Nanobody design against a Venturiales ABM domain protein

An aspartate sits in a loop at this site, offering both backbone and side chain for hydrogen bonds, with nonpolar residues nearby. The target is an ABM domain-containing protein from Venturiales, and the binder is a nanobody. All structures and outcomes here are computed predictions, not measurements.

Target: MAETEAVTLIAILSPKPGKKERVIELMKKIVDGVIANEMGALQYEMFEDINTQEICFVEKYADGAAQKLHENTAYFTESIGALVKEDLLSKDYELRFLKTTAGFHVRS

Starting nanobody: QVQLVESGGGLVQVGGSLRLSCVVSGSVGFLYDIGWYRQAPGKRREMVADIKPLGTTTYAGSVKGRFTISRDNAKKTSYLQMNNVKPEDTGVYYCRLYSPESYWGQGTQVTVSS

In silico complex, binder last:
């Protein structure tokens, strides 16, 4: 992916039974860090899938450098590290990098 | 720019062990897939092992039970522990990074001798 182009992605975490609230707690630390420190993060929203209880992120970054910087922040690496250390997920973290083909983000 | 540097190759006797390393540097995020591939003379490059960001591994059938892939995310390094090596394990071993672009190292030679 070219580092000068905007980056859109979704991330999916699949908590083990009984671990969802702990996953949310760790992910909120990342969200707080992004809000406070990452001006290159244009969209960063955490959702719960109402059927599967999976945790989904919709993320948009100004460019590839901003996205890579996000992944290297202390709050990101610490919280992701805790997910692994505490064995909280039923499968590996999913990332899907997206290219807009149709539609709009904000109606104006 | 992303750069991958393999090391640890060399001569190893049949039944012996060898550990390969792949160090990742440059503009790479924390979350990337990394894998080891090998190419024997006159053959196509083949997957040996793959490891996902949080540790999920996949192995080629020919090495399962003998090789172990691991990663140290803090050091941006992947390791391939090769145990009980066989003559057919001879080849150039490459590491590959996927994030989501593919990057390849220059390779390290492994030669298994009797």
């Amino acid at each position: 992916m070219a580092e000068t182009e905007a980056v859109t992605l979704i991330a999916i975490l699949s908590p083990k039974p009984g671990k969802k609230e702990r996953v949310i707690e760790l992910m909120k630390k990342i969200v707080d860090g992004v809000i406070a420190n990452e001006m290159g993060a244009l969209q960063y929203e955490m959702f719960e899938d109402i059927n599967t209880q999976e945790i989904c992120f919709v993320e948009k970054y100004a460019d590839g450098a901003a996205q890579k910087l996000h992944e290297n922040t202390a709050y990101f690496t610490e919280s992701i590290g805790a997910l692994v250390k505490e064995d909280l997920l039923s499968k590996d973290y999913e990332l899907r990098f997206l290219k807009t083909t149709a539609g709009f983000h904000v109606r104006s | 720019q992303v750069q991958l540097v393999e090391s640890g190759g060399g001569l190893v006797q049949v039944g012996g062990s060898l550990r390969l390393s792949c160090v990742v540097s440059g503009s790479v995020g924390f979350l990337y897939d990394i894998g080891w591939y090998r190419q024997a003379p006159g053959k196509r490059r083949e997957m040996v092992a793959d490891i996902k960001p949080l540790g999920t591994t996949t192995y080629a059938g020919s090495v399962k039970g003998r090789f172990t892939i691991s990663r140290d995310n803090a050091k941006k390094t992947s390791y391939l522990q090769m145990n009980n090596v066989k003559p057919e394990d001879t080849g150039v071993y490459y590491c590959r990074l996927y994030s989501p672009e593919s990057y390849w190292g220059q390779g390290t030679q492994v030669t298994v001798s009797s």

Numbering runs sequentially along each chain. Initially, the binder's CDR2 loop meets target Asp92, CDR1 lies against Glu71 and Phe76, and CDR3 reaches Lys68 and Phe97. Each candidate changes the nanobody and is compared with the incumbent, the best design so far.

What does changing proline 100 to glycine in CDR3 do? Computed binding goes down. Proline rests against target Phe97, whereas the glycine candidate cannot be placed reliably, perhaps because it loses both that contact and the ring's rigidity.

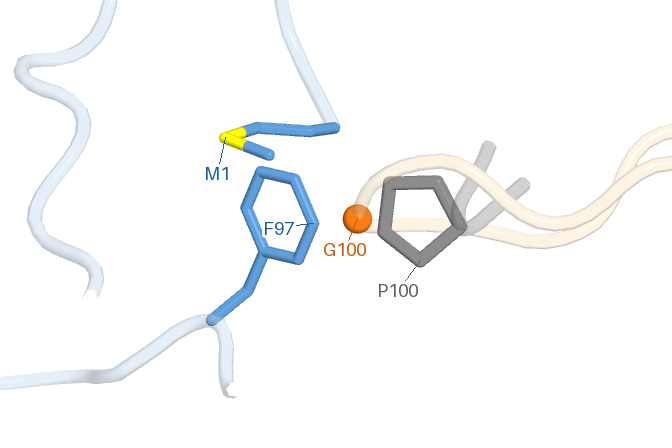
Proline 100 to glycine near target Phe97, with the old side chain gray, the new orange and target residues blue. The close-ups each come from a single predicted structure, whose polar contacts are dashed; only those that persist from model to model count as bonds in the text.

How about glycine 29 to tryptophan and leucine 31 to aspartate in CDR1, with lysine 52 to glutamate in CDR2? Predicted binding is greatly reduced, and the pose becomes uncertain. Leucine contacts target Phe76, Tyr93 and Leu95, and lysine lies against Asp92. Acids plausibly suit neither setting, though the bulky tryptophan could also be responsible.

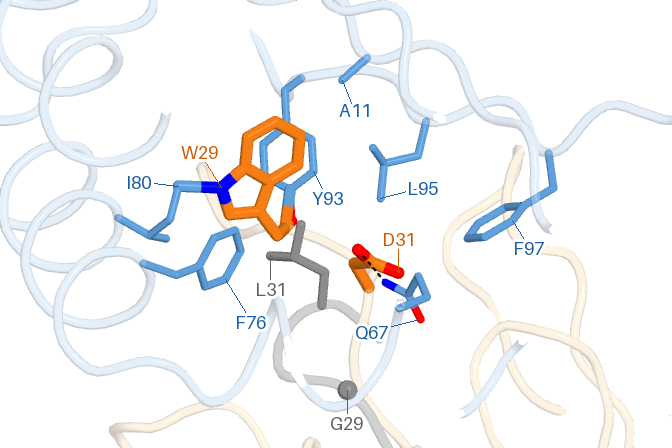
Leucine 31 to aspartate and glycine 29 to tryptophan, with target Phe76, Tyr93 and Leu95.

What follows from serine 99 to threonine in CDR3? Predicted affinity increases, making this the incumbent. Serine's hydrogen bonds to target Lys68 disappear, and threonine only grazes Phe97. The pose shifts: binder Val28 and Phe30 lose backbone bonds, while Tyr32 gains contacts with target Glu71 and Phe97. Any benefit probably comes from this repositioning.

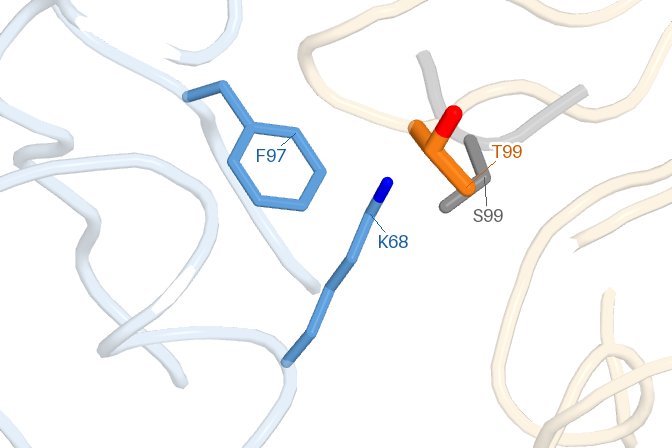
Serine 99 to threonine, with target Lys68 and Phe97.

What about phenylalanine 30 to serine and aspartate 33 to arginine in CDR1, with proline 100 to tyrosine? Computed binding goes up, and all are carried forward. Tyrosine's broad ring keeps target Phe97 and adds Val7, Gly64 and Lys68. Positions 30 and 33 make little contact before or after, though this candidate cannot apportion credit.

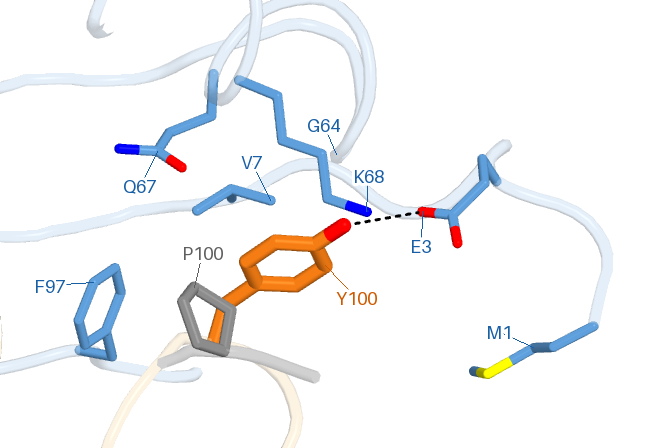
Proline 100 to tyrosine, with target Val7, Gly64, Lys68 and Phe97.

Where do leucine 31 to phenylalanine and tyrosine 32 to arginine in CDR1, with proline 53 to isoleucine in CDR2, lead? The candidate scores above the incumbent and replaces it. In another shifted pose, position 31 leaves the interface, and position 32 trades target Glu71 and Phe97 for Tyr93 while keeping Leu95. Isoleucine moves from proline's partner, Tyr93, to Val84 and bonds to Asp92 through its backbone, which, unlike proline's, can donate a hydrogen bond. Binder Ser30 gains Ile80 and a hydrogen bond to Tyr93.

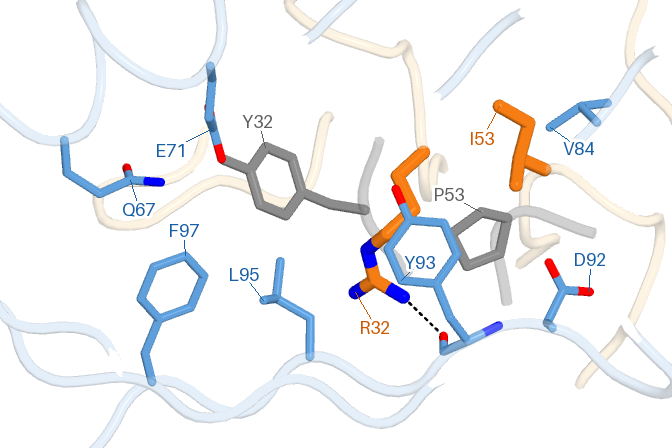
Tyrosine 32 to arginine and proline 53 to isoleucine, with target Val84, Asp92, Tyr93 and Leu95.

How do valine 28 to arginine in CDR1, arginine 32 to glutamine and isoleucine 53 to leucine fare? Predicted affinity decreases sharply. Arg28 reaches target Asn72 and Ala74, and Leu53 adds Tyr93. However, the shorter glutamine loses Tyr93, and binder Ser30 loses Ile80 and Tyr93. These CDR1 losses may outweigh the gains.

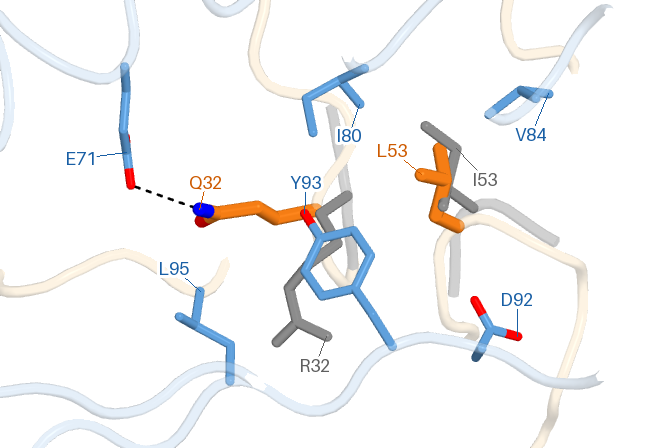
Isoleucine 53 to leucine and arginine 32 to glutamine, with target Val84, Tyr93 and Leu95.

What happens with leucine 54 to arginine in CDR2, plus tyrosine 100 to histidine and tyrosine 103 to phenylalanine in CDR3? The candidate scores far below the incumbent. Arginine exchanges target Val84 for a salt bridge with Asp87, but approaches the like-charged Lys16. Histidine loses Gly64, and phenylalanine lacks the hydroxyl for tyrosine's bond to Lys68. Any of these could contribute.

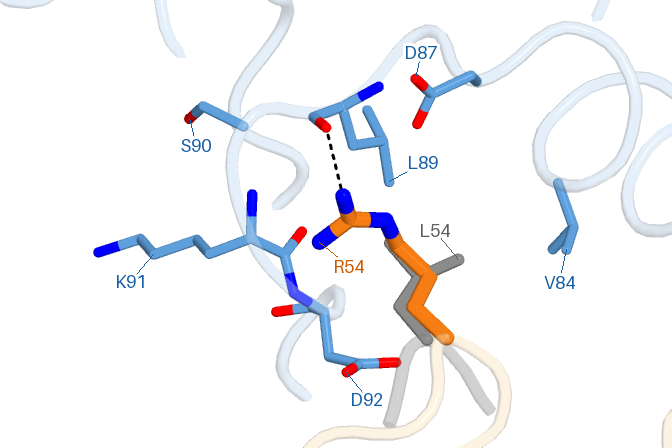
Leucine 54 to arginine, with target Val84, Asp87, Leu89 and Asp92.

And arginine 32 to methionine, glycine 55 to tyrosine in CDR2, and tyrosine 100 to valine? Computed binding goes down steeply. Tyr55 gains target Val84, but methionine loses Tyr93 and Leu95, and the small valine misses Gly64. Binder Ser30 and Ile53 also lose hydrogen bonds, suggesting a widely loosened fit.

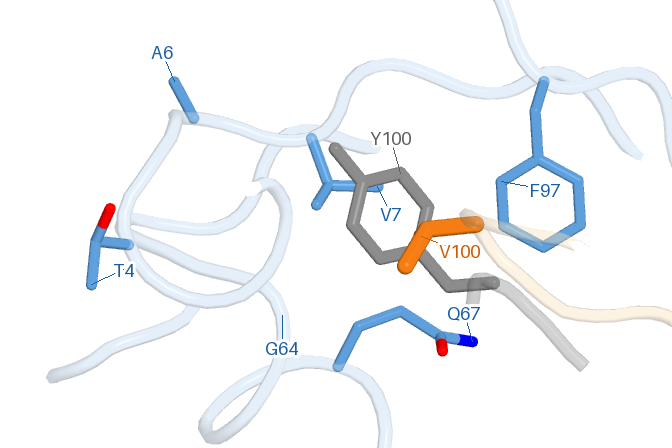
Tyrosine 100 to valine, with target Val7, Gly64 and Phe97.

What does leucine 54 to lysine do alone? It is predicted to weaken binding. Lysine forms a salt bridge with target Asp87 and bonds to the Leu89 backbone, yet gives up Val84, while binder Glu101 nears the like-charged Glu3. An exposed charge pair may be poor compensation for a nonpolar contact.

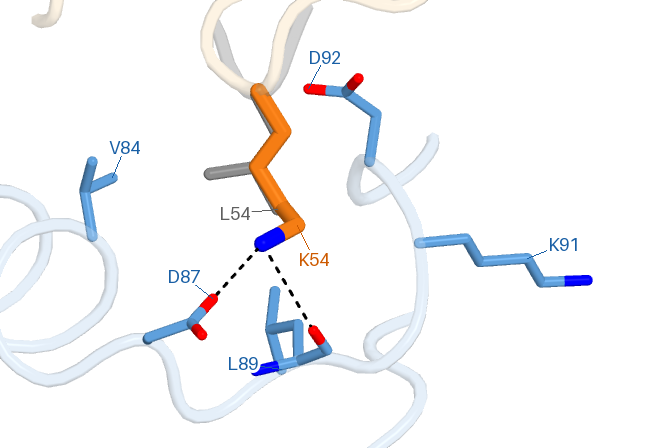
Leucine 54 to lysine, with target Val84, Asp87 and Leu89.

How does isoleucine 53 to asparagine compare? Predicted binding is much reduced. Isoleucine lies against target Val84 and bonds to Asp92, whereas asparagine yields no dependable pose. A polar amide probably suits that hydrophobic spot poorly.

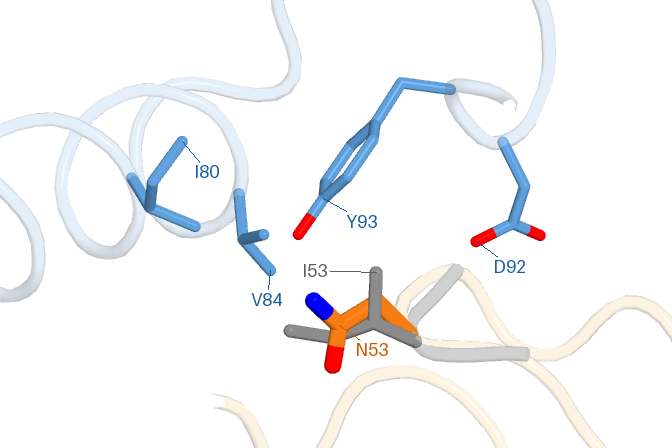
Isoleucine 53 to asparagine, with target Val84 and Asp92.

What comes of lysine 52 to valine, leucine 54 to isoleucine and threonine 99 to alanine? Predicted affinity decreases greatly. Valine still touches target Asp92, and alanine sheds only faint contacts. Isoleucine loses Val84 and Leu89, and positions 53, 54 and 56 lose hydrogen bonds to Asp92. Branching near the backbone may distort CDR2.

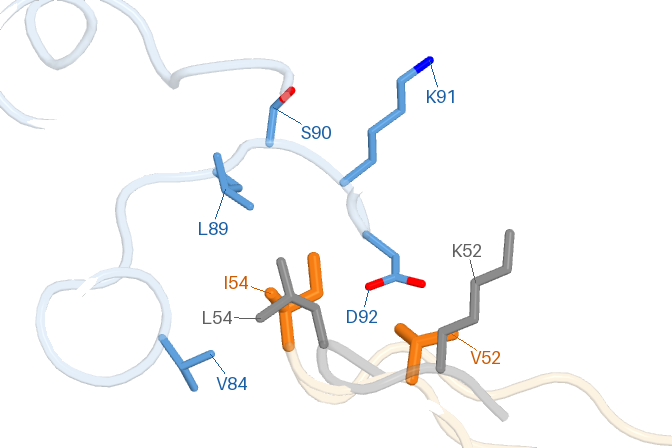
Leucine 54 to isoleucine and lysine 52 to valine, with target Val84, Leu89 and Asp92.

What if CDR3 takes threonine 99 to asparagine, tyrosine 100 to threonine and tyrosine 103 to serine? Computed binding goes down. Asparagine makes no lasting contact. Thr100 keeps target Val7 and bonds to Gln67 but loses Gly64 and Phe97, while serine loses Lys68. The smaller side chains seem to lack reach.

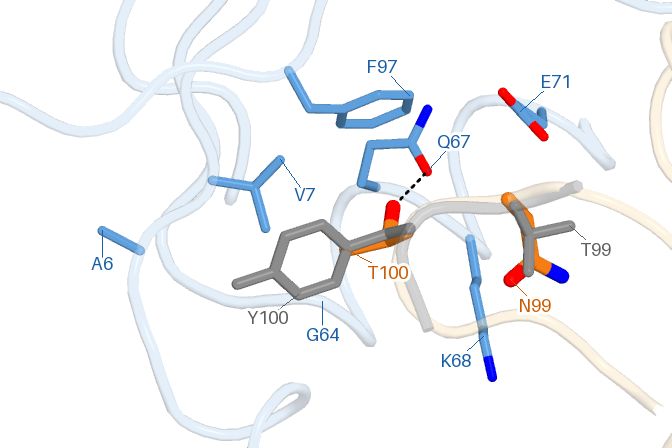
Tyrosine 100 to threonine and threonine 99 to asparagine, with target Val7, Gln67 and Phe97.

What is the effect of threonine 56 to tyrosine in CDR2? It is predicted to weaken binding greatly. Tyrosine adds target Lys91 and a bond to the Ser90 backbone, but loses threonine's side-chain hydrogen bond to Asp92. A hydroxyl held close to the backbone appears more valuable here.

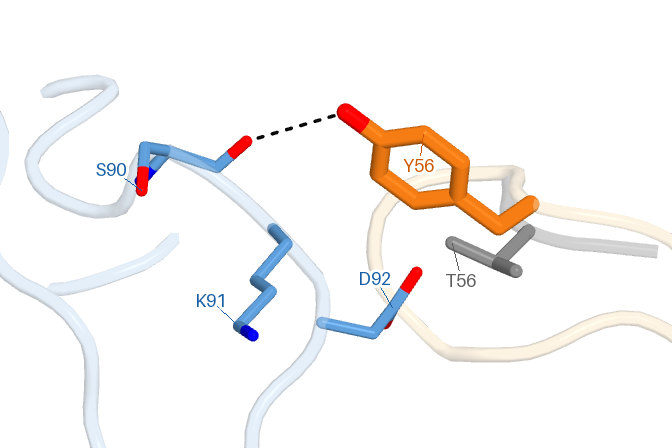
Threonine 56 to tyrosine, with target Ser90, Lys91 and Asp92.

How do valine 28 to isoleucine, arginine 32 to isoleucine and threonine 99 to isoleucine perform? This candidate scores far below the incumbent, and its placement is uncertain. Only arginine had substantial contacts, with target Tyr93 and Leu95, so its replacement is a plausible but unproven cause.

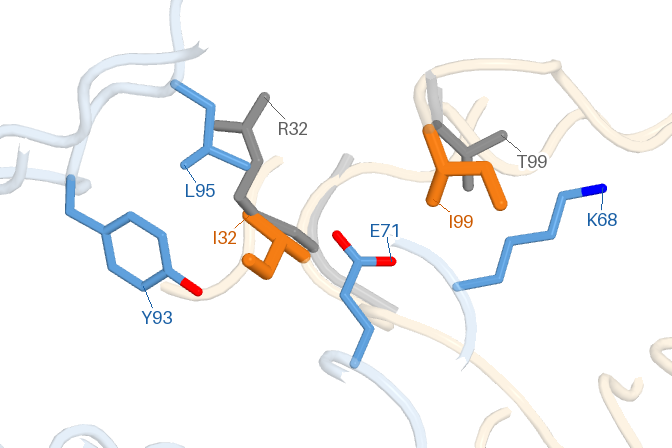
Arginine 32 to isoleucine and threonine 99 to isoleucine, with target Glu71, Tyr93 and Leu95.

What does changing tyrosine 100 to proline, the starting residue, show? Computed binding goes down sharply. Proline retains target Phe97 but loses Val7 and Gly64, and binder Glu101 approaches Glu3. This isolated change supports a real contribution from tyrosine's large ring in the model.

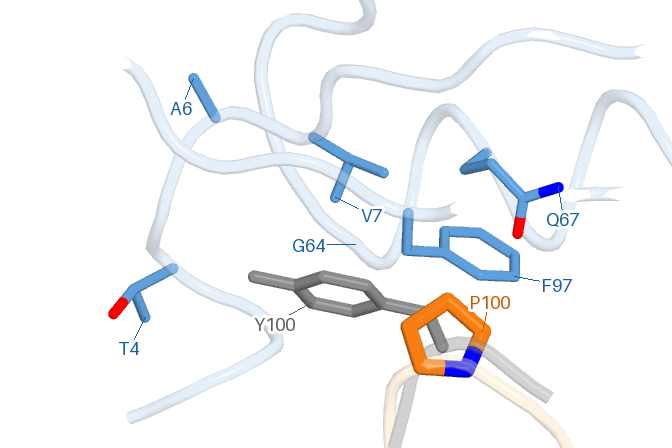
Tyrosine 100 to proline, with target Val7, Gly64 and Phe97.

What about serine 27 to tyrosine and valine 28 to serine in CDR1, with glycine 55 to alanine? Predicted binding is reduced. Tyr27, like serine, only brushes the target, and Ser28 gains hydrogen bonds to Asn72. However, alanine loses glycine's backbone bond to Asp92, and binder Ser30 loses its bond to Tyr93, possibly costing more.

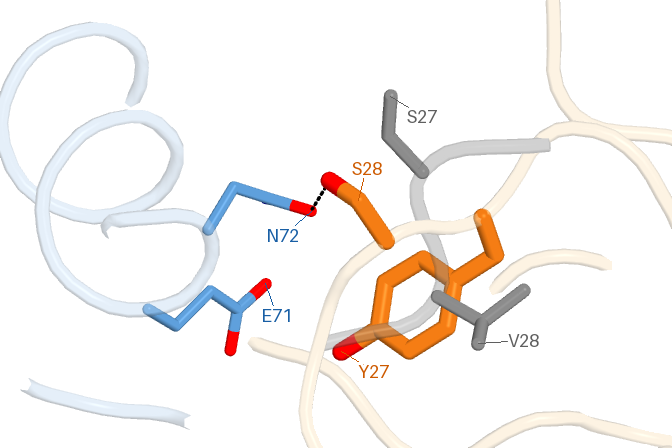
Valine 28 to serine and serine 27 to tyrosine near target Glu71 and Asn72, with the old binder overlaid on the new pose.

The best design overall is the incumbent carrying Ser30, Phe31, Arg32, Arg33, Ile53, Thr99 and Tyr100. Its predicted binding is greatly improved over the start, with moderate confidence in the modelled interface.

Final nanobody: QVQLVESGGGLVQVGGSLRLSCVVSGSVGSFRRIGWYRQAPGKRREMVADIKILGTTTYAGSVKGRFTISRDNAKKTSYLQMNNVKPEDTGVYYCRLYTYESYWGQGTQVTVSS

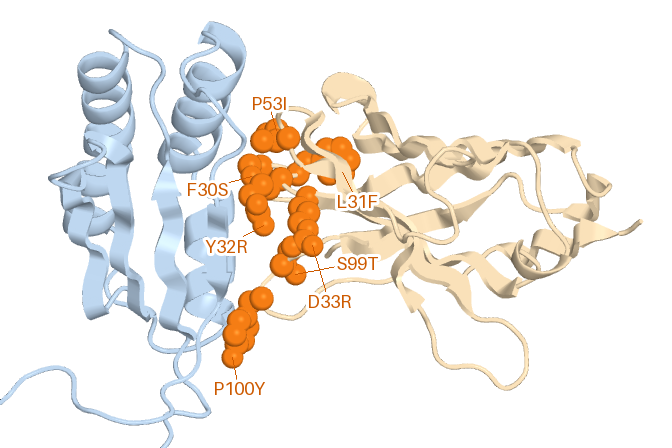
The final complex, with the target pale blue, the binder pale orange and side chains that differ from the start as orange spheres.

The predictions favor a CDR2 that holds target Asp92 through backbone bonds from positions 53 to 56 and the short hydroxyl of Thr56, with hydrophobic Ile53 and Leu54 against Val84. In CDR3, they favor a large aromatic at 100 spanning target Val7, Gly64 and Phe97. Support from grouped changes is weaker, but points to long Arg32 across Tyr93 and Leu95, small Gly55, and the hydroxyls of Ser30 and Tyr103 for Tyr93 and Lys68. They disfavor a polar residue at 53, positive charge at 54, bulk at 56 and small side chains at 100, even where these bring new contacts.